# Substitutions in a minibinder against a DUF2442 domain-containing protein

The target is a DUF2442 domain-containing protein from Pseudomonadota, possibly a single domain of it.

Target sequence: MTTSVVEFHPRAESVRFTDEELIVALADGRTVTVPLVWFPRLAAATPQERANHELMGDGEGIHWPELDEDLSVAGLLAGPTS

Starting minibinder, 86 residues: SEINIMYVTFKFRGKEYKVKVAWFFDEESDEYIITFIAYEKDGNGNWIPILSAVLRATEEDFREKLPEYVDLFILLLMAYVKALDQ

Predicted starting complex, target first:
């Protein structure tokens, strides 16, 4: 199934990191890149801890069990609030 | 490095686009100033700016509506790109 960018569906499909960025690919074809410093627990984490994540609610949320950190995709798109 | 910034990338009509969303709070006007710059990736892999916009929002509107503003700019960008292909 192909999701059009015109019909925005903010559900995560995958998560990856650079040294300074959190990069989230969305089901609607967008990729959102934000500064990793927005999320201090993720910024301080090891690559193994960052890689250990679970998509929740059909991708509406992302959970990092080793960090006890949750991130909603809607919250990601709303910018930093923490 | 800049922390009031977000990038959204996507493919549209066979080309790659990147939208830079950046903002700051202006204490004199008590508003956020939000800038958008859209880039198209050319055949050499370079990002070429093709569209920009500036919005002003109260702090409450910024917190509640930033995702909506981003969506609207992307829709404008897609309409603009389609019009250029005509």
């Amino acid at each position: 199934m192909t999701t059009s960018v015109v019909e925005f569906h903010p559900r995560a499909e995958s998560v990856r990191f650079t040294d300074e960025e959190l990069i989230v690919a969305l089901a609607d074809g967008r990729t959102v890149t934000v500064p990793l410093v927005w999320f201090p627990r993720l910024a301080a984490a090891t690559p193994q801890e960052r890689a250990n994540h679970e998509l929740m609610g059909d991708g509406e949320g992302i959970h990092w069990p080793e960090l006890d950190e949750d991130l909603s995709v809607a919250g990601l798109l709303a910018g930093p609030t923490s | 490095s800049e922390i009031n910034i977000m990038y959204v990338t996507f493919k549209f009509r066979g080309k790659e686009y990147k939208v830079k969303v950046a903002w700051f709070f202006d204490e004199e006007s008590d508003e956020y100033i939000i800038t958008f710059i859209a880039y198209e990736k050319d055949g050499n892999g370079n990002w070429i700016p093709i569209l920009s916009a500036v919005l002003r929002a109260t702090e409450e509107d910024f917190r509640e509506k930033l995702p909506e503003y981003v969506d609207l700019f992307i829709l404008l960008l897609m309409a603009y790109v389609k019009a250029l292909d005509q």

The site on the target includes a strand from G29 to P35, helical residues V37, W38 and G75 to A78, and loop residues including V5, V6, F8 and G79 to T81. All structures here are models, and every verdict on binding comes from calculation rather than measurement.

Each mutant is compared with the baseline, the best design up to that point. Substitutions are always in the binder.

## V8→A

Binder V8, in the first strand, rests against target R30. What does V8→A do?

Result: Computed binding goes down sharply, and no reliable complex emerges. Alanine probably offers too little surface to R30 and supports a strand less well than valine.

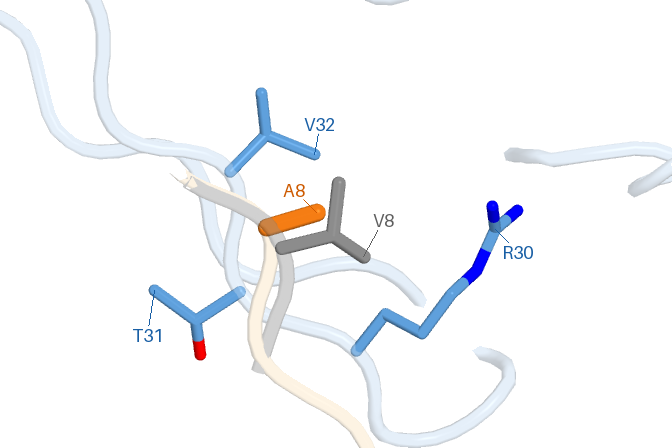
V8→A near target R30, T31 and V32, with the old side chain gray, the new one orange and target residues blue. The close-ups each come from a single predicted structure, whose polar contacts are dashed; the description keeps to bonds found in a majority of the models.

## F10→Y

Binder F10 also lies against target R30. How does F10→Y fare?

Result: The calculation strongly disfavors it. Tyrosine keeps R30 and reaches target G29, so lost contact is not the explanation. Its hydroxyl may be costly to bury here.

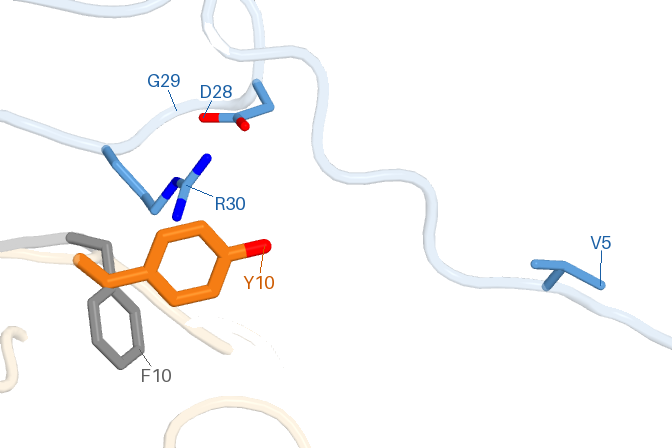
F10→Y near target D28, G29 and R30.

## I74→V

In the binder's helix, I74 contacts target F8. What follows from I74→V?

Result: A predicted gain makes this the baseline. Valine still meets F8, and binder R63 now hydrogen-bonds to the backbone of target P80. The helix may settle differently, though the link is uncertain.

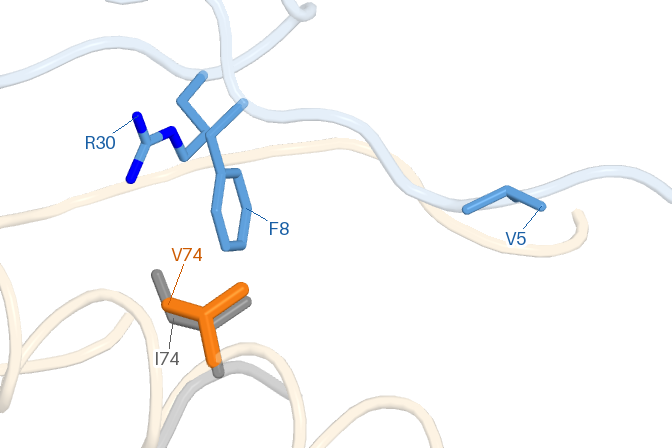
I74→V near target V5, F8 and R30.

## S1→D

Binder S1 has no lasting contact with the target. Does S1→D matter?

Result: Computed binding is about the same, and the baseline stays. Aspartate finds no steady partner either. Binder I5 picks up target P35, without evident benefit.

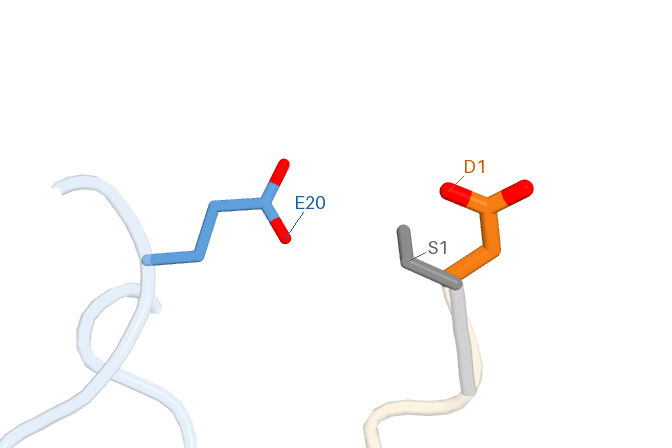
S1→D near target E20.

## R63→L

Binder R63 hydrogen-bonds to the backbone of target P80. What happens with R63→L?

Result: The modelled interaction gets much weaker. Leucine only grazes target T81. Its side chain cannot donate a hydrogen bond, which likely leaves this loop of the target without an anchor.

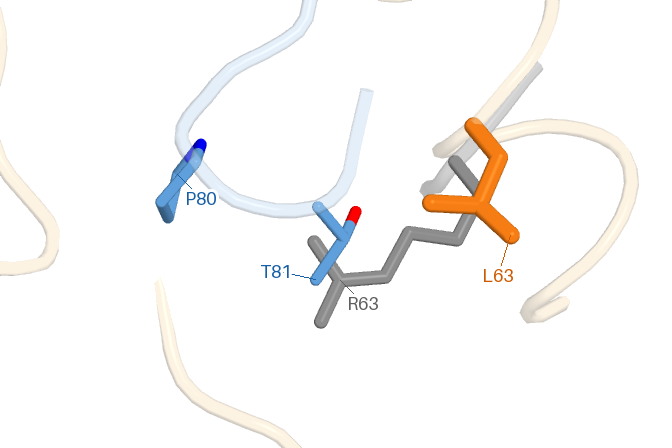
R63→L near target P80 and T81.

## E59→K/V74→L

Binder E59 has no steady target partner, while V74 touches target F8. How does E59→K/V74→L compare?

Result: Computed binding goes up, and both substitutions enter the baseline. K59 makes no steady contact, and L74 keeps F8. Binder I5 gains target P35, while R63 meets target A78 and hydrogen-bonds to its backbone. Leucine suits helices and lysine changes the local charge, but their contributions cannot be separated.

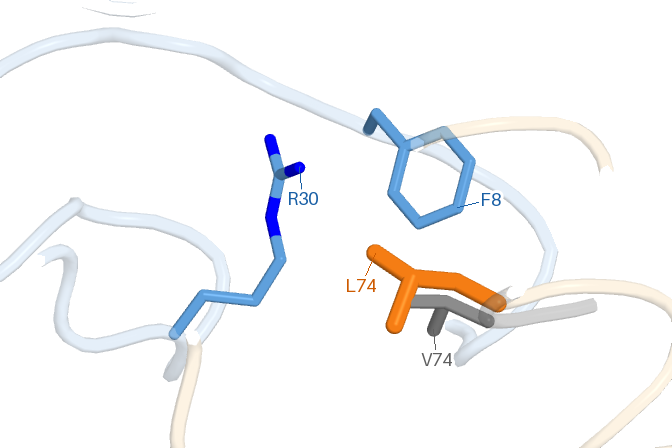
V74→L near target F8 and R30.

## F10→Y/L66→A

Binder F10 contacts target R30, and L66 contacts target A78. What comes of F10→Y/L66→A?

Result: The predicted loss is large. Y10 meets target F8, G29 and R30, and A66 retains A78. Despite new contacts elsewhere, binder I3 and I5 lose their hold on target P35, V37 and W38. Tyrosine was already disfavored alone, so alanine's share is unclear.

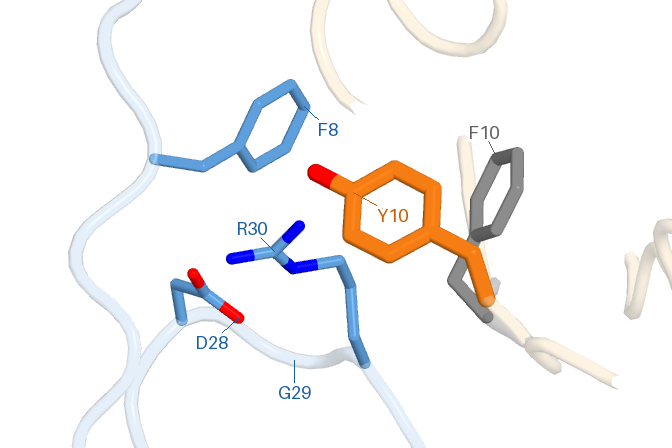
F10→Y near target F8, D28, G29 and R30.

## L84→A

Near the binder's end, L84 makes no steady target contact. What is the effect of L84→A?

Result: It is predicted to be harmless, with no gain to carry forward. Alanine also stays clear of the target, which probably explains the indifference.

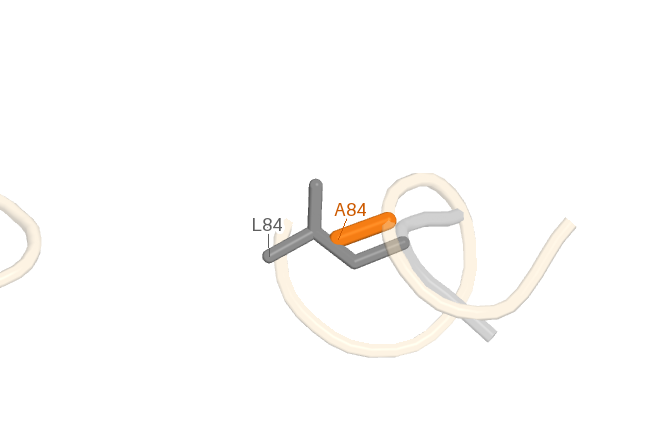
L84→A, with no target residue close enough to draw.

## P67→G

Binder P67 sits against target L77 and A78. How does the model respond to P67→G?

Result: Computed binding goes down steeply. Glycine just brushes L77, binder R63 loses target A78, and binder I5 loses target P35. Proline's ring probably supplies both a compact nonpolar surface and rigidity that glycine lacks.

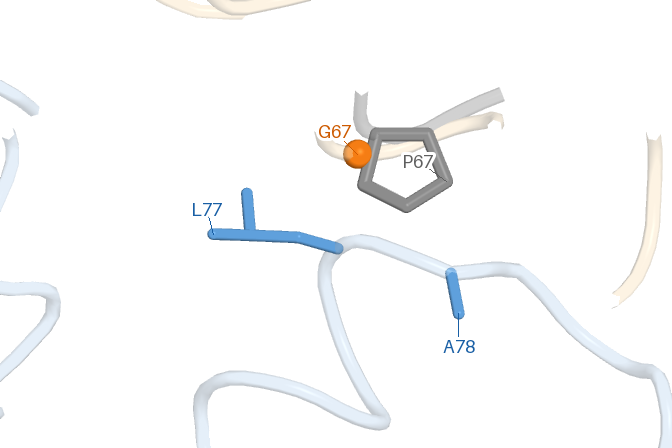
P67→G near target L77 and A78.

## T9→K/F12→R

Binder T9 shares a backbone hydrogen bond with target T31, and F12 touches target V5. What does T9→K/F12→R bring?

Result: The pair is predicted to be very harmful, leaving no dependable pose. Lysine could make the same backbone bond but favors strands less, while arginine puts charge where a nonpolar contact was. Either or both could be responsible.

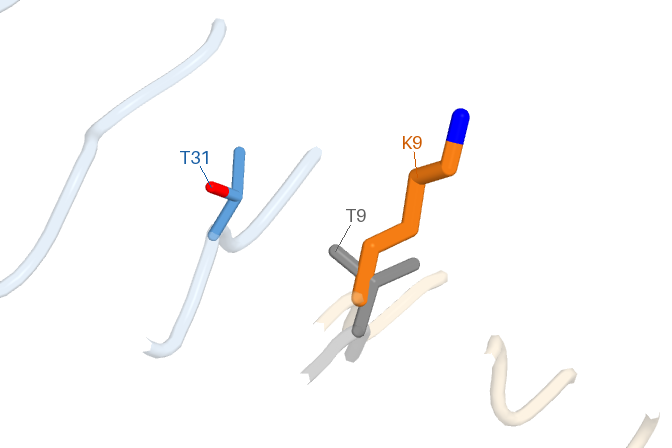
T9→K near target T31.

## V8→I

Binder V8 still lies against target R30. Where does V8→I lead?

Result: The modelled interaction gets stronger, and I8 joins the baseline. The partner remains R30. Isoleucine keeps valine's strand-friendly branching and probably covers more of arginine's hydrocarbon stem, consistent with the loss seen for alanine.

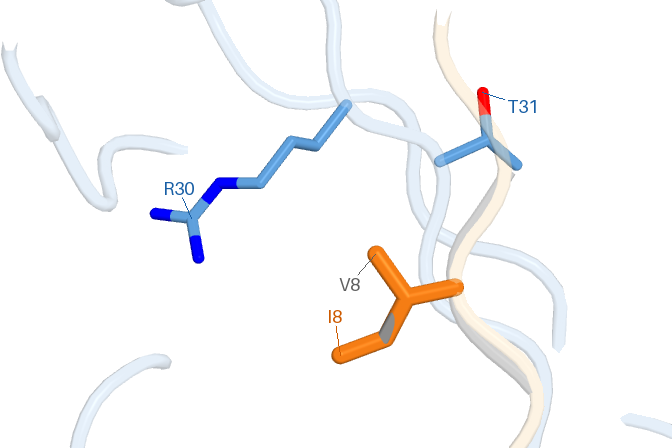
V8→I near target R30 and T31.

## M78→H

Binder M78 contacts target V5 and F8. What changes with M78→H?

Result: A large predicted loss follows. Histidine only skims target T3, and binder L74 and L75 both lose F8. A rigid, polar ring seems a poor substitute for flexible methionine in this nonpolar cluster.

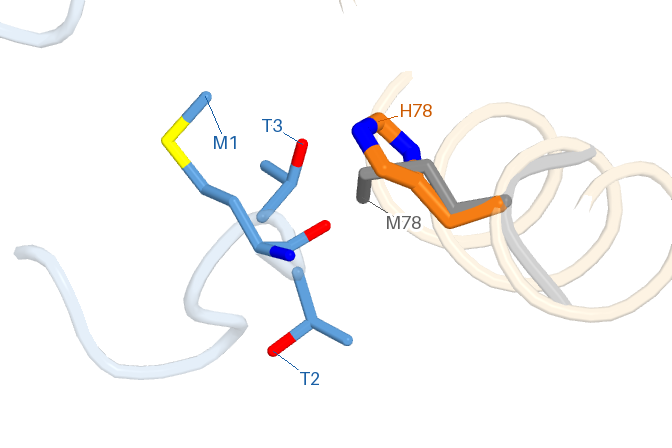
M78→H near target M1, T2 and T3, with the old binder laid onto the new pose.

## M6→F

Binder M6 nestles among target V32, V34, W38 and L77. How is M6→F judged?

Result: It is heavily disfavored by the calculation. Phenylalanine keeps V34, W38 and L77 but misses V32. Binder I5, P67 and L74 also lose target P35, L77 and F8, respectively. The ring may fit this pocket poorly enough to disturb the wider interface.

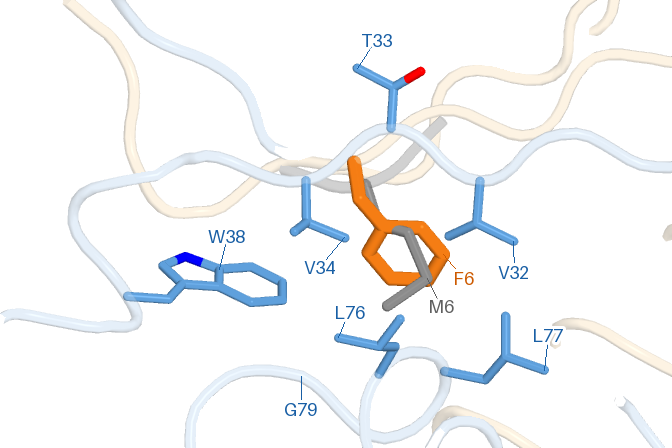
M6→F near target V32, V34, W38 and L77.

## F62→V/D71→I

Binder F62 grazes target A78. D71, which had a salt bridge to target R30 in the starting design, lies against target F8. What about F62→V/D71→I?

Result: Computed binding goes far down, and the model cannot place the binder with confidence. Both new residues branch close to the backbone, which helices tend to dislike, and a negative charge near R30 disappears. Neither substitution is tested alone.

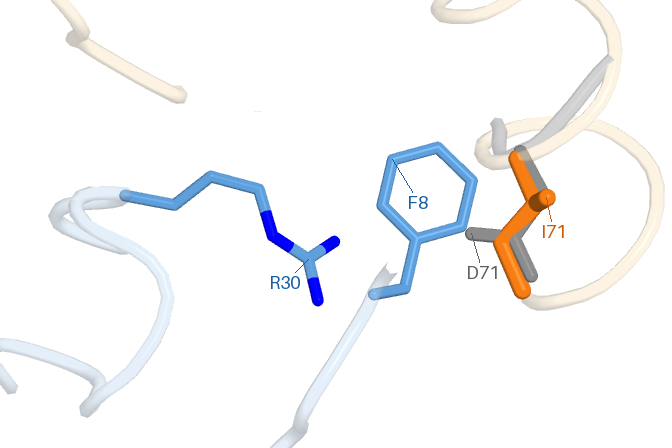
D71→I near target F8 and R30, with the mutant laid onto the earlier design's pose.

## M6→W

With binder M6 in the pocket of target V32, V34, W38 and L77, what does M6→W do?

Result: The predicted loss is severe, and no trustworthy pose remains. Tryptophan is bulkier than phenylalanine and probably cannot follow a space that methionine bends into.

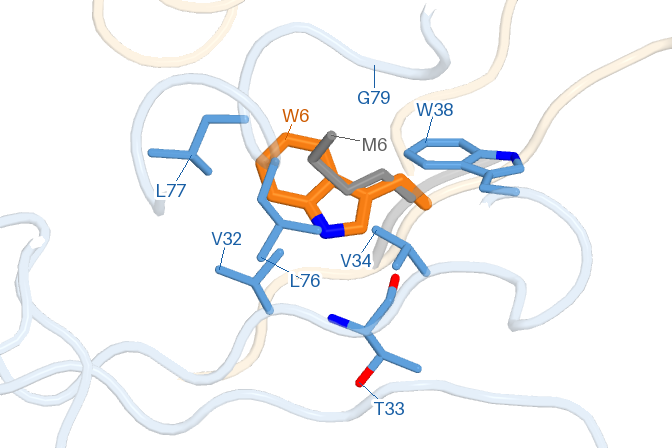
M6→W near target V32, V34, W38 and L77, with the mutant laid onto the earlier design's pose.

## L66→H

Binder L66 leans on target A78. How does L66→H turn out?

Result: The modelled interaction gets far weaker. Histidine hydrogen-bonds to the backbone of A78, and binder W23 to that of target P80, but binder I3 and I5 let go of target P35, V37 and W38. The mutant containing A66 lost the same contacts, suggesting that leucine helps seat the whole binder.

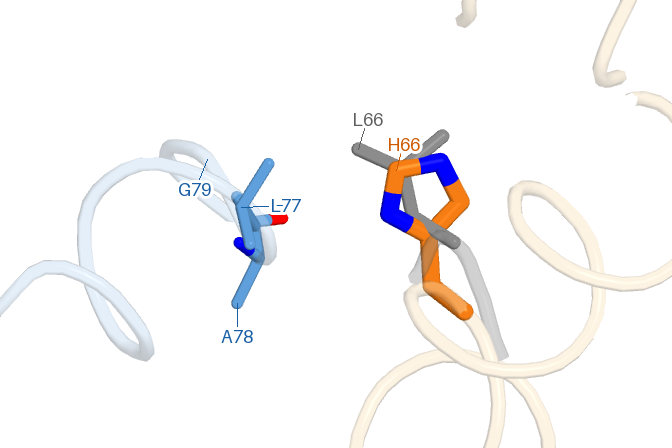
L66→H near target L77, A78 and G79.

## I3→M

Binder I3 touches target V37 and makes a backbone hydrogen bond to target W38. What is the outcome of I3→M?

Result: Computed binding is essentially unchanged, so the baseline keeps I3. Methionine preserves both interactions, likely because it is also nonpolar and the bond relies on the backbone.

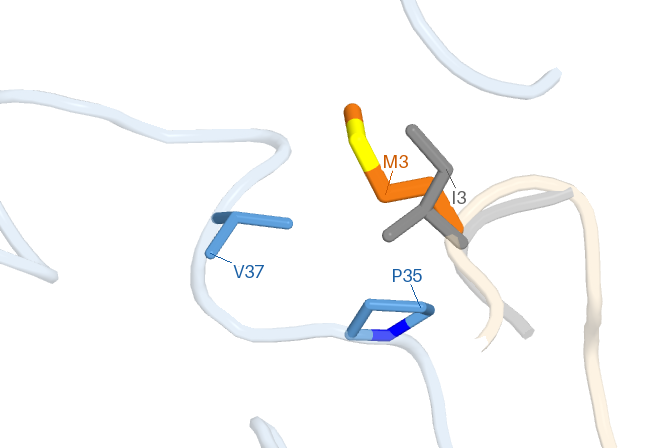
I3→M near target P35 and V37.

## M6→L/L74→I

Binder M6 occupies the pocket of target V32, V34, W38 and L77, and L74 contacts target F8. How does M6→L/L74→I perform?

Result: The calculation disfavors it by a wide margin. L6 only brushes target T33, V34, W38 and L77, I74 grazes target R30, and binder M78 loses target V5 and F8. Both residues stay nonpolar, which points to shape as the problem, though neither can be singled out.

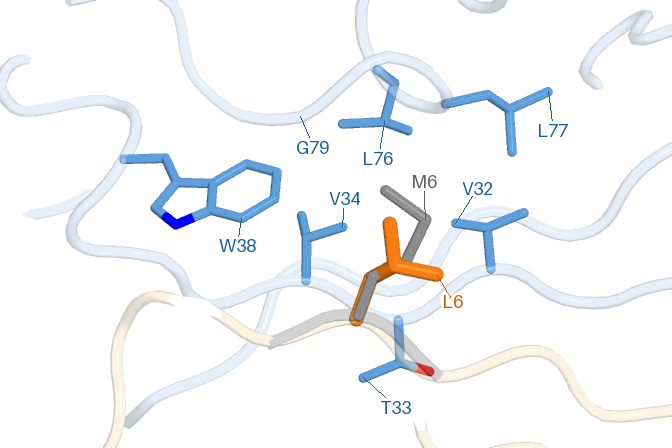
M6→L near target V32, V34, W38 and L77.

## I5→T/L75→Q

Binder I5 rests on target P35, and L75 on target F8. What follows from I5→T/L75→Q?

Result: The pair is predicted to be strongly harmful, and the binder shifts. T5 makes only faint contacts around P35, as does Q75 with target T3 to V5. Binder I3 loses target V37 and W38, and R63 loses target T81. Added polarity at either nonpolar contact could be the cause.

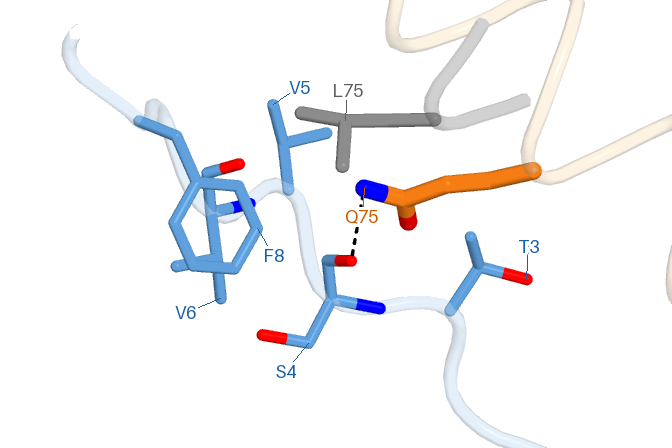
L75→Q near target T3, S4, V5, V6 and F8.

## The final design

The best design is the V8→I mutant, carrying V8→I/E59→K/I74→L relative to the start, with position 74 passing through valine. Its computed binding is far stronger than the starting design's, and its interface is modelled with confidence.

Final sequence: SEINIMYITFKFRGKEYKVKVAWFFDEESDEYIITFIAYEKDGNGNWIPILSAVLRATKEDFREKLPEYVDLFLLLLMAYVKALDQ

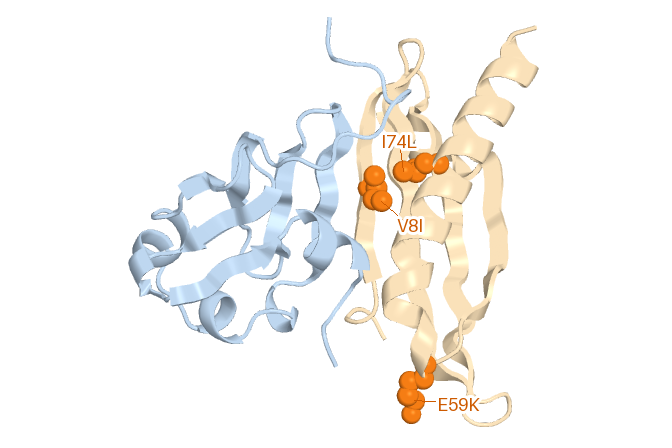
The final complex, with the target pale blue, the binder pale orange and side chains that differ from the start as orange spheres.

## What this target wants from a binder

The predictions favor a binder strand paired with the target's, through backbone hydrogen bonds from binder Y7 and T9 to target T33 and T31. Along it, position 6 does best with flexible methionine in the pocket of target V32, V34, W38 and L77. Against target R30, isoleucine is preferred to valine or alanine at position 8, and phenylalanine to tyrosine at position 10. Nonpolar binder I3 and I5 cover target V37 and P35, with methionine also accepted at position 3.

On the helix, the favored design places nonpolar L74, L75 and M78, alongside D71, around target F8. Binder L66 and P67 cover target A78, with P67 also reaching L77. Arginine at position 63 supplies hydrogen bonds to the target backbone from A78 to P80, while binder W23 lies against target W38 and P80. Positions 1 and 84, without steady contacts, tolerate the substitutions tried.

The calculations argue against aromatic rings at position 6, trimming positions 8 or 67, removing the hydrogen-bond donor at 63, and putting histidine at 66 or 78. A new hydrogen bond can come with a predicted loss when contacts elsewhere give way, so each substitution is best judged across the whole interface.